# Tuning an antibody interface against holo-ACP synthase

The target was holo-ACP synthase from Elusimicrobia bacterium UBA7019, a member of the enzyme family that attaches a phosphopantetheine arm to acyl carrier protein.

Target sequence, possibly a single domain: MNIGIDIEEIKRFQKLLKDKNFIELVFSRDEIEYCSSKKKNAVQHFAVRFAGKEAVWKAINKSKKLVITDISFKNSVLGKPEVYIKGKKASYIDISFSHNKTTVVAVAVSSK

The binder was an antibody Fv with this starting sequence: VH: EVQLQQSGTVLARPGTSVKMSCKASGYDFEDKFMHWVKQRPGQGLEWIGSIIPLVGITNYKQKFKGKAKLTAVTSASTAYMEVNSLTNEDSAVYYCTREDSDIGFDYWGQGTLVTVSA VL: DIQMTQTTSSLSASLGDRVTIGCRASQDISNRLNWYQQKPDGAVRLLIYYVDKLQSGVPSRFSGSGSGTHFSLTISNLEQEDIGTYFCHQEDPRHSTFGSGTKLEIK

Backbone model:
Amino acid sequence: MNIGIDIEEIKRFQKLLKDKNFIELVFSRDEIEYCSSKKKNAVQHFAVRFAGKEAVWKAINKSKKLVITDISFKNSVLGKPEVYIKGKKASYIDISFSHNKTTVVAVAVSSK
Amino acid sequence: EVQLQQSGTVLARPGTSVKMSCKASGYDFEDKFMHWVKQRPGQGLEWIGSIIPLVGITNYKQKFKGKAKLTAVTSASTAYMEVNSLTNEDSAVYYCTREDSDIGFDYWGQGTLVTVSA
Amino acid sequence: DIQMTQTTSSLSASLGDRVTIGCRASQDISNRLNWYQQKPDGAVRLLIYYVDKLQSGVPSRFSGSGSGTHFSLTISNLEQEDIGTYFCHQEDPRHSTFGSGTKLEIK
Repeated sequence: MNIGIDIEEIKRFQKLLKDKNFIELVFSRDEIEYCSSKKKNAVQHFAVRFAGKEAVWKAINKSKKLVITDISFKNSVLGKPEVYIKGKKASYIDISFSHNKTTVVAVAVSSK
Repeated sequence: EVQLQQSGTVLARPGTSVKMSCKASGYDFEDKFMHWVKQRPGQGLEWIGSIIPLVGITNYKQKFKGKAKLTAVTSASTAYMEVNSLTNEDSAVYYCTREDSDIGFDYWGQGTLVTVSA
Repeated sequence: DIQMTQTTSSLSASLGDRVTIGCRASQDISNRLNWYQQKPDGAVRLLIYYVDKLQSGVPSRFSGSGSGTHFSLTISNLEQEDIGTYFCHQEDPRHSTFGSGTKLEIK
């Protein structure tokens, strides 16, 4: 069992999220659609998914073969975030997101 | 005023490595892409790759993966590029340049000349 | 990889002329097309971004046009300081490509 955690200040992402090149490089189309739909809350939803990518990377990147941009999230029908590695669902990884007004945190647990 | 100051000329032998620097001033260094561009004598501009200093994400043109390594030290507002296993084909001027919010490469360093000779 | 082609490698013109430099992309680049000038001393500056938008501090005699895969840089009323090499550039966050350049000389 492997665990990764990451915490991010939402404020750090406000300028980066205005950069279309950053958004397209780091986030999947599904993530962009989902986060952008949150209107004024879009920044925190992007920030927590970035924290999620870091957390998953810390949990599973033993050989350093993965990069952060290989990791994405998609919500299930019931609203639970599910982890995708290079576009393939990684059911062996569980992810949890949390936030307050200024900060996001993500925890990833891998059974492998 | 935005300025990118690059390190000085390097004379190197084949098979060695060189690490060059690009010190930024006049803007929030960590928030913008820093790009690196190669120009061989008498040739055009060739994009090498980029780094986002705030998050450390790098991206490379395929031919430079494993050949060039981009890093940044945000507390020093300095980007670095290391080129390994030098050959004569690595003799070039190397530029750093900033990307500003989808405008393109709006400020360029003065370039670092690297000469590789036996 | 996207290829950026500038078929004219050098161009000679007289002061006051109107000069047009062409650039072709191997595929549609969503108008993410920029133009740069490299002076003889090696200094590079951005002239035009997003096909036709003039960068601050660049003289209005420079203009850009085109769409899709065909693009042009036009210099009206050519001046001595316009000597240099002009590069088109497609900007993509995963890979970026410059044209081979067009060297402009004054007769």

The site was largely helical, with hydrophobic residues such as L16, F22, L25 and F50 alongside a polar stretch from D19 to N21. Target residues carry no prefix, while H: and L: mark the binder's heavy and light chains, each numbered sequentially. All structures and effects on binding came from computation, not experiment. Each mutant was compared with the parent sequence, meaning the best design up to that point.

## Contacts around F22 and L25

The mutant combining H:I57→R and H:D102→Y was predicted to bind more weakly than the parent sequence. H:I57, in CDR-H2, had rested against F50, while H:D102, in CDR-H3, had no stable partner. The mutant could not be placed reliably on the target. A charged arginine may have suited the hydrophobic patch poorly, but the two effects could not be separated.

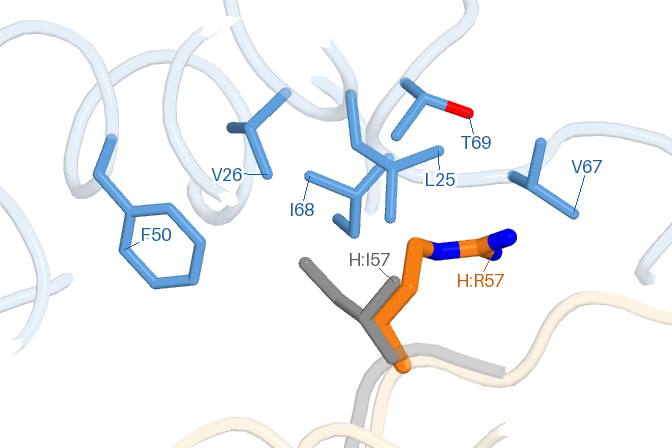
H:I57→R, overlaid on the parent's pose near F50, I68 and T69, with the old side chain gray, the new one orange and target residues blue. The close-ups each come from a single predicted structure, whose polar contacts are dashed; the description keeps to bonds found in a majority of the models.

When H:I52→V and L:R94→Y went in together, predicted affinity fell sharply. H:I52, in CDR-H2, had packed against L16 and F22. L:R94, in CDR-L3, had lain against L25 and hydrogen-bonded to the E24 backbone. No dependable binding mode emerged, and either the shorter reach of valine or the loss of arginine's flexible donor could have contributed.

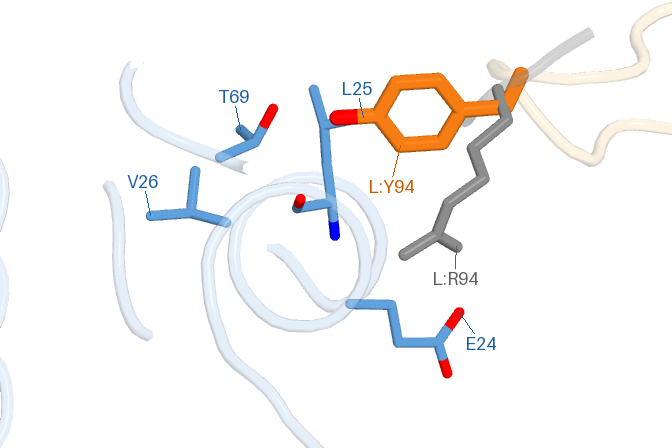
L:R94→Y, overlaid on the parent's pose beside E24 and L25.

After H:F33→Q, the binder was expected to bind far more loosely. This CDR-H1 phenylalanine had covered N21, F22 and L25, and without it the model found no convincing pose. A flexible polar amide was probably a poor substitute for a flat ring against two hydrophobic side chains.

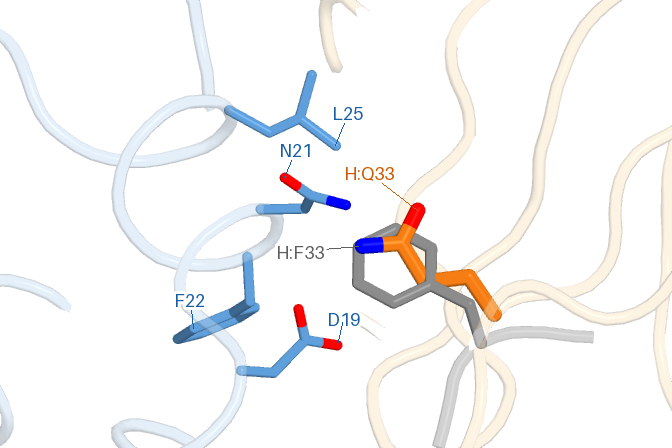
H:F33→Q with D19, N21, F22 and L25.

## The polar stretch and its neighbours

Against the target, the H:D102→N form performed better than the parent sequence in the predictions. Where aspartate had made no lasting contact, asparagine packed against K20 and hydrogen-bonded to the N21 backbone. L:R32 also no longer sat close to the like-charged K20. The amide likely helped by supplying a donor and removing a negative charge near D19. This mutant became the parent sequence.

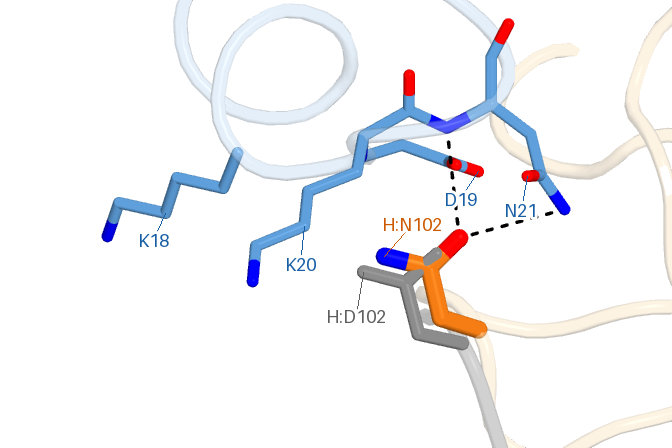
H:D102→N beside D19, K20 and N21.

In the computational screen, H:F33→L with H:N102→W was predicted to weaken binding greatly. The H:F33 ring had spanned D19, N21, F22 and L25, and H:N102 had held the new backbone hydrogen bond. The mutant's placement was uncertain. Leucine offered less surface, and tryptophan may have been too bulky for the polar stretch.

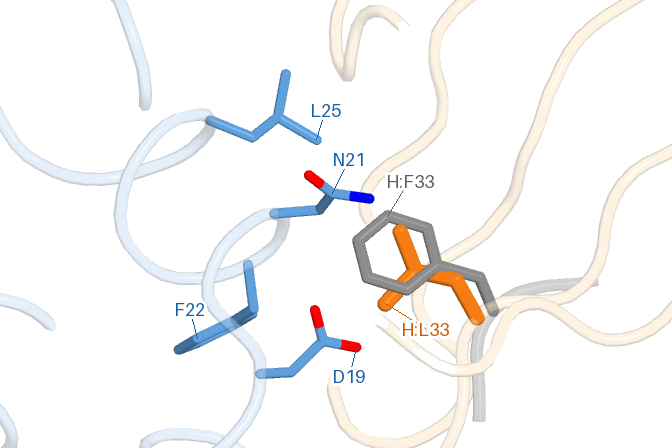
H:F33→L with D19, N21, F22 and L25.

H:F33→V with L:R32→F probably left the binder holding the target much less tightly, according to the model. Besides shrinking the same ring, this pair removed a CDR-L1 arginine that hydrogen-bonded to N21 and formed a salt bridge with E24. Phenylalanine could do neither, and no trustworthy pose was found.

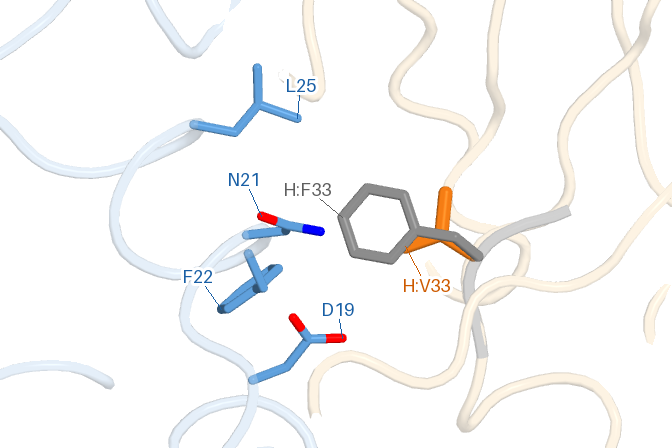
H:F33→V, overlaid on the parent's pose near N21, F22 and L25.

The single mutant L:R32→Y was also computed to bind far more weakly than the parent sequence. It had no well-defined pose, showing that a change here was enough to unsettle the modelled complex. Tyrosine could donate a hydrogen bond but could not pair with E24 as a cation, so the charge likely mattered.

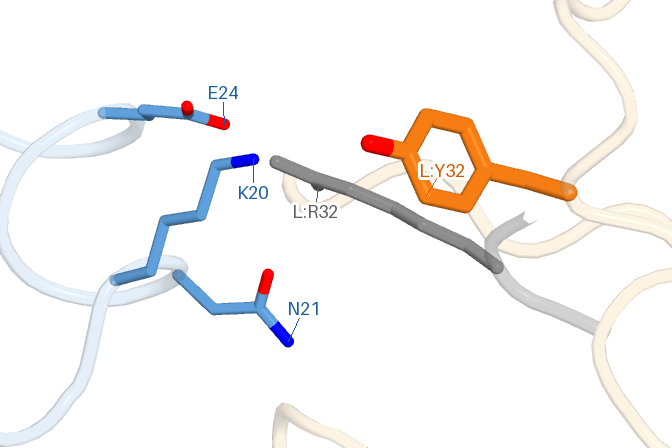
L:R32→Y with K20, N21 and E24.

## Contacts around R12 and L16

With H:I52→Y and H:S101→D in the binder, predicted affinity dropped steeply. H:I52 had fitted against L16 and F22, while H:S101, in CDR-H3, had only grazed D19. The mutant did not settle into a credible pose. Tyrosine may have crowded the hydrophobic contact, and aspartate may have repelled D19, but neither was tested alone.

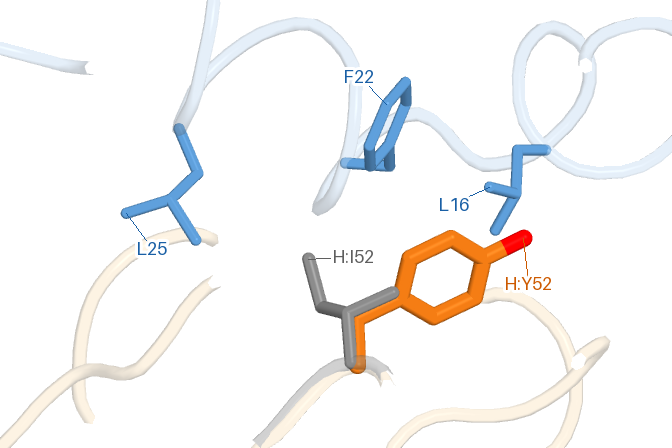
H:I52→Y, overlaid on the parent's pose near L16, F22 and L25.

After H:L54→D, modelled binding was much looser. This CDR-H2 leucine had packed against R12 and L16, with its backbone hydrogen-bonded to R12. Although aspartate might in principle pair with arginine, no reliable complex appeared. The position seemed to need a nonpolar surface against L16 and the aliphatic stem of R12.

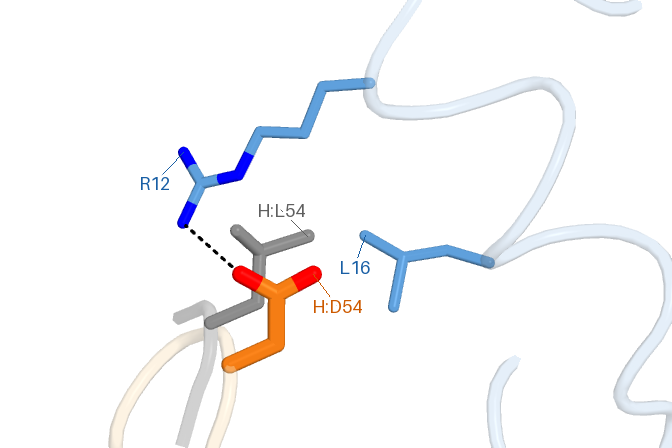
H:L54→D beside R12 and L16.

The form carrying H:D28→Y and H:L54→I was predicted to perform worse than the parent sequence. Isoleucine kept both the packing and the backbone hydrogen bond of leucine. In CDR-H1, tyrosine gave up the salt bridge from H:D28 to K15 and found no steady replacement. That loss was the likelier cause, although a cost from isoleucine's shape could not be excluded.

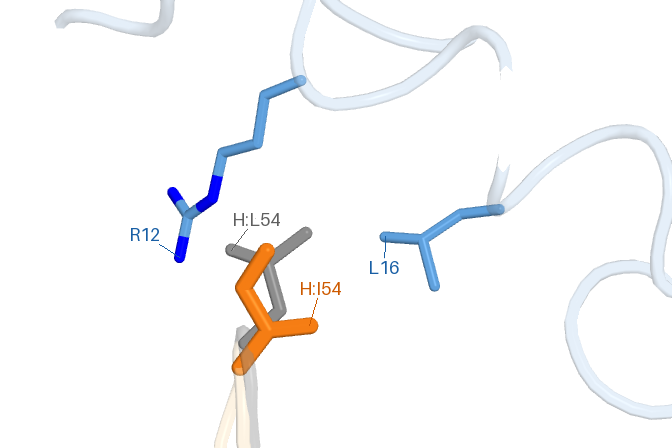
H:L54→I beside R12 and L16.

## Across the hydrophobic face

H:F33→L with L:R94→I was predicted to weaken binding. Leucine only brushed L16, D19, N21, F22 and L25, in place of the ring's close packing. Isoleucine lost the contacts that L:R94 had made with the side chain and backbone of L25. H:I52 gained a contact with L25, apparently too little to compensate. The drop was smaller than when H:F33→L accompanied H:N102→W, hinting that tryptophan had carried its own cost.

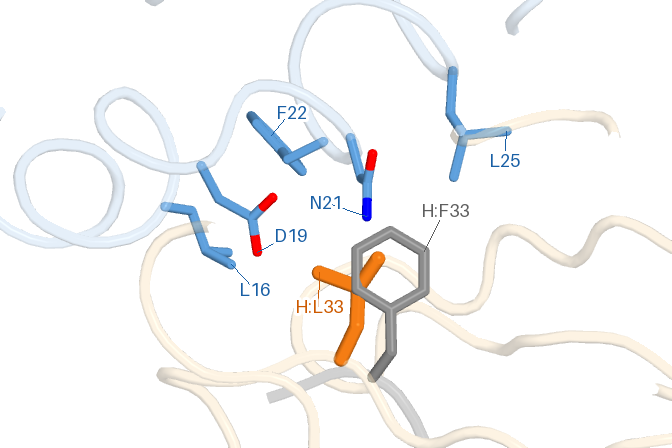
H:F33→L with L16, D19, N21, F22 and L25.

Together, H:V55→F and H:I57→L probably tightened binding, by the model's estimate. Both original CDR-H2 residues had touched only F50. The new phenylalanine reached F13, L16 and F22 as well, while leucine shifted to I68. Elsewhere, H:D31 gained packing against L16, and L:R32 came close to K20 again. Broader hydrophobic coverage was a plausible explanation, though neither mutation could be credited alone. Both were carried into the parent sequence.

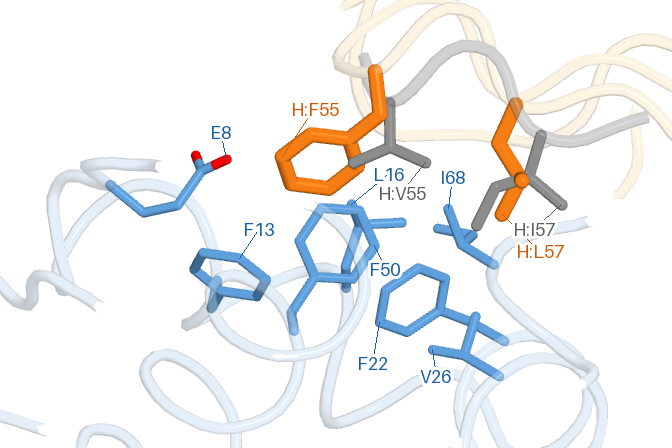
H:V55→F and H:I57→L among F13, L16, F22, F50 and I68.

## CDR-H1 and CDR-H3 from K15 to N21

The H:D31→N mutant and the parent sequence were predicted to bind about equally. This CDR-H1 aspartate had formed a salt bridge with K15 in the starting design, but by now it simply packed against K15 and L16. The similarly shaped asparagine did the same, and H:S101 picked up a contact with N21. Charge seemed to matter little in this background, and the mutation was not kept.

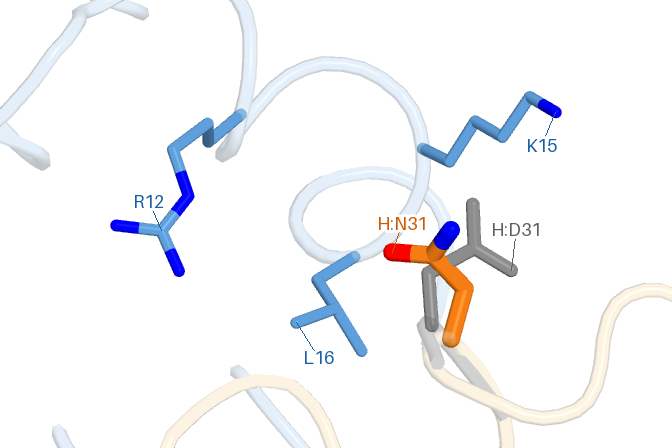
H:D31→N with R12, K15 and L16.

When H:N102→S went into the binder, predicted affinity rose. Asparagine had packed against K20 and hydrogen-bonded to the backbones of K20 and N21. Serine gave up the packing but kept those bonds and added others to D19 and N21, including one from its own backbone to D19. Its small size likely let the loop nestle closer to the polar stretch. This mutant became the parent sequence.

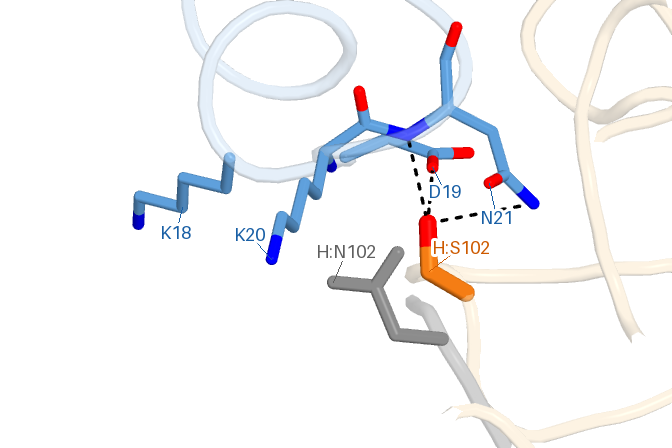
H:N102→S beside D19, K20 and N21.

After H:D31→N was tried in this new background, the binder was expected to bind far more loosely. H:D31 had been packing only against L16, yet the mutant yielded no secure pose. The contacts did not explain this, and the mutation's earlier neutrality had not transferred between backgrounds.

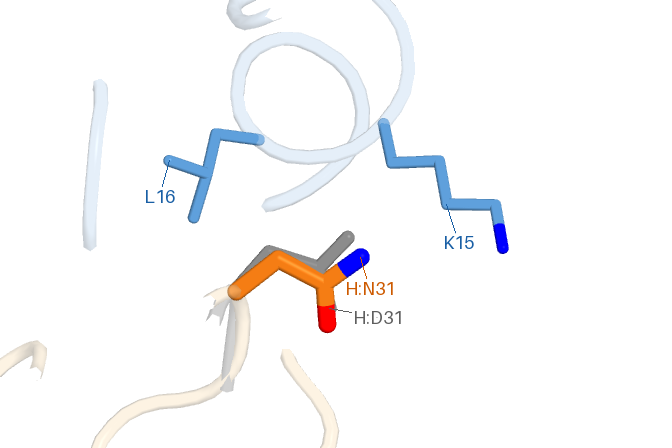
H:D31→N, overlaid on the parent's pose near K15 and L16.

## What the target favored

The best design overall carried H:V55→F, H:I57→L and H:D102→S. It was predicted to bind far better than the starting design, with moderate confidence in its interface.

Final sequence: VH: EVQLQQSGTVLARPGTSVKMSCKASGYDFEDKFMHWVKQRPGQGLEWIGSIIPLFGLTNYKQKFKGKAKLTAVTSASTAYMEVNSLTNEDSAVYYCTREDSSIGFDYWGQGTLVTVSA VL: DIQMTQTTSSLSASLGDRVTIGCRASQDISNRLNWYQQKPDGAVRLLIYYVDKLQSGVPSRFSGSGSGTHFSLTISNLEQEDIGTYFCHQEDPRHSTFGSGTKLEIK

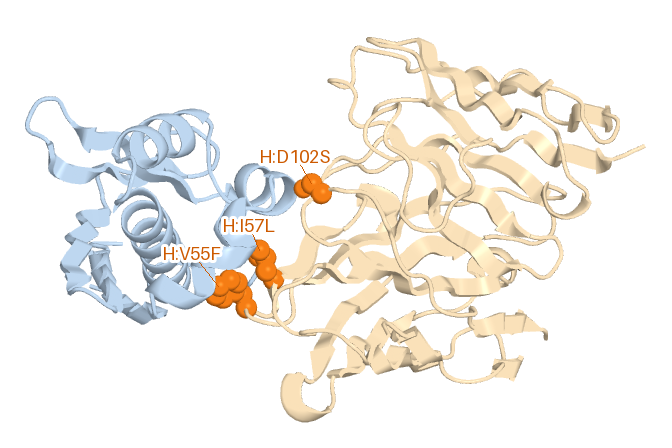
The whole final complex, with the target pale blue, the binder pale orange and the side chains that differ from the start as orange spheres.

On the hydrophobic face, the predictions favored phenylalanine at H:33 over F22 and L25, and phenylalanine at H:55 reaching F13, L16, F22 and F50. Aliphatic side chains completed the cover, with H:I52 against L16 and F22, H:L54 against R12, and H:L57 against I68.

The polar stretch favored a small, neutral hydrogen-bonding residue at H:102, with serine the best tried. N21 also drew hydrogen bonds from H:E99 and L:E91, which were never varied. Around the rim, the preferred design kept H:D28 paired with K15, L:R32 paired with E24, and L:R94 bonded to the backbones of E24 and L25.

The predictions argued most directly against glutamine at H:33, aspartate at H:54, tyrosine at L:32 and, once H:S102 was present, asparagine at H:31. Smaller aliphatics at H:33, resizing H:52, arginine at H:57, aromatics at H:102, aspartate at H:101 and replacing H:D28 or L:R94 also looked unfavorable, though these were tested only in pairs.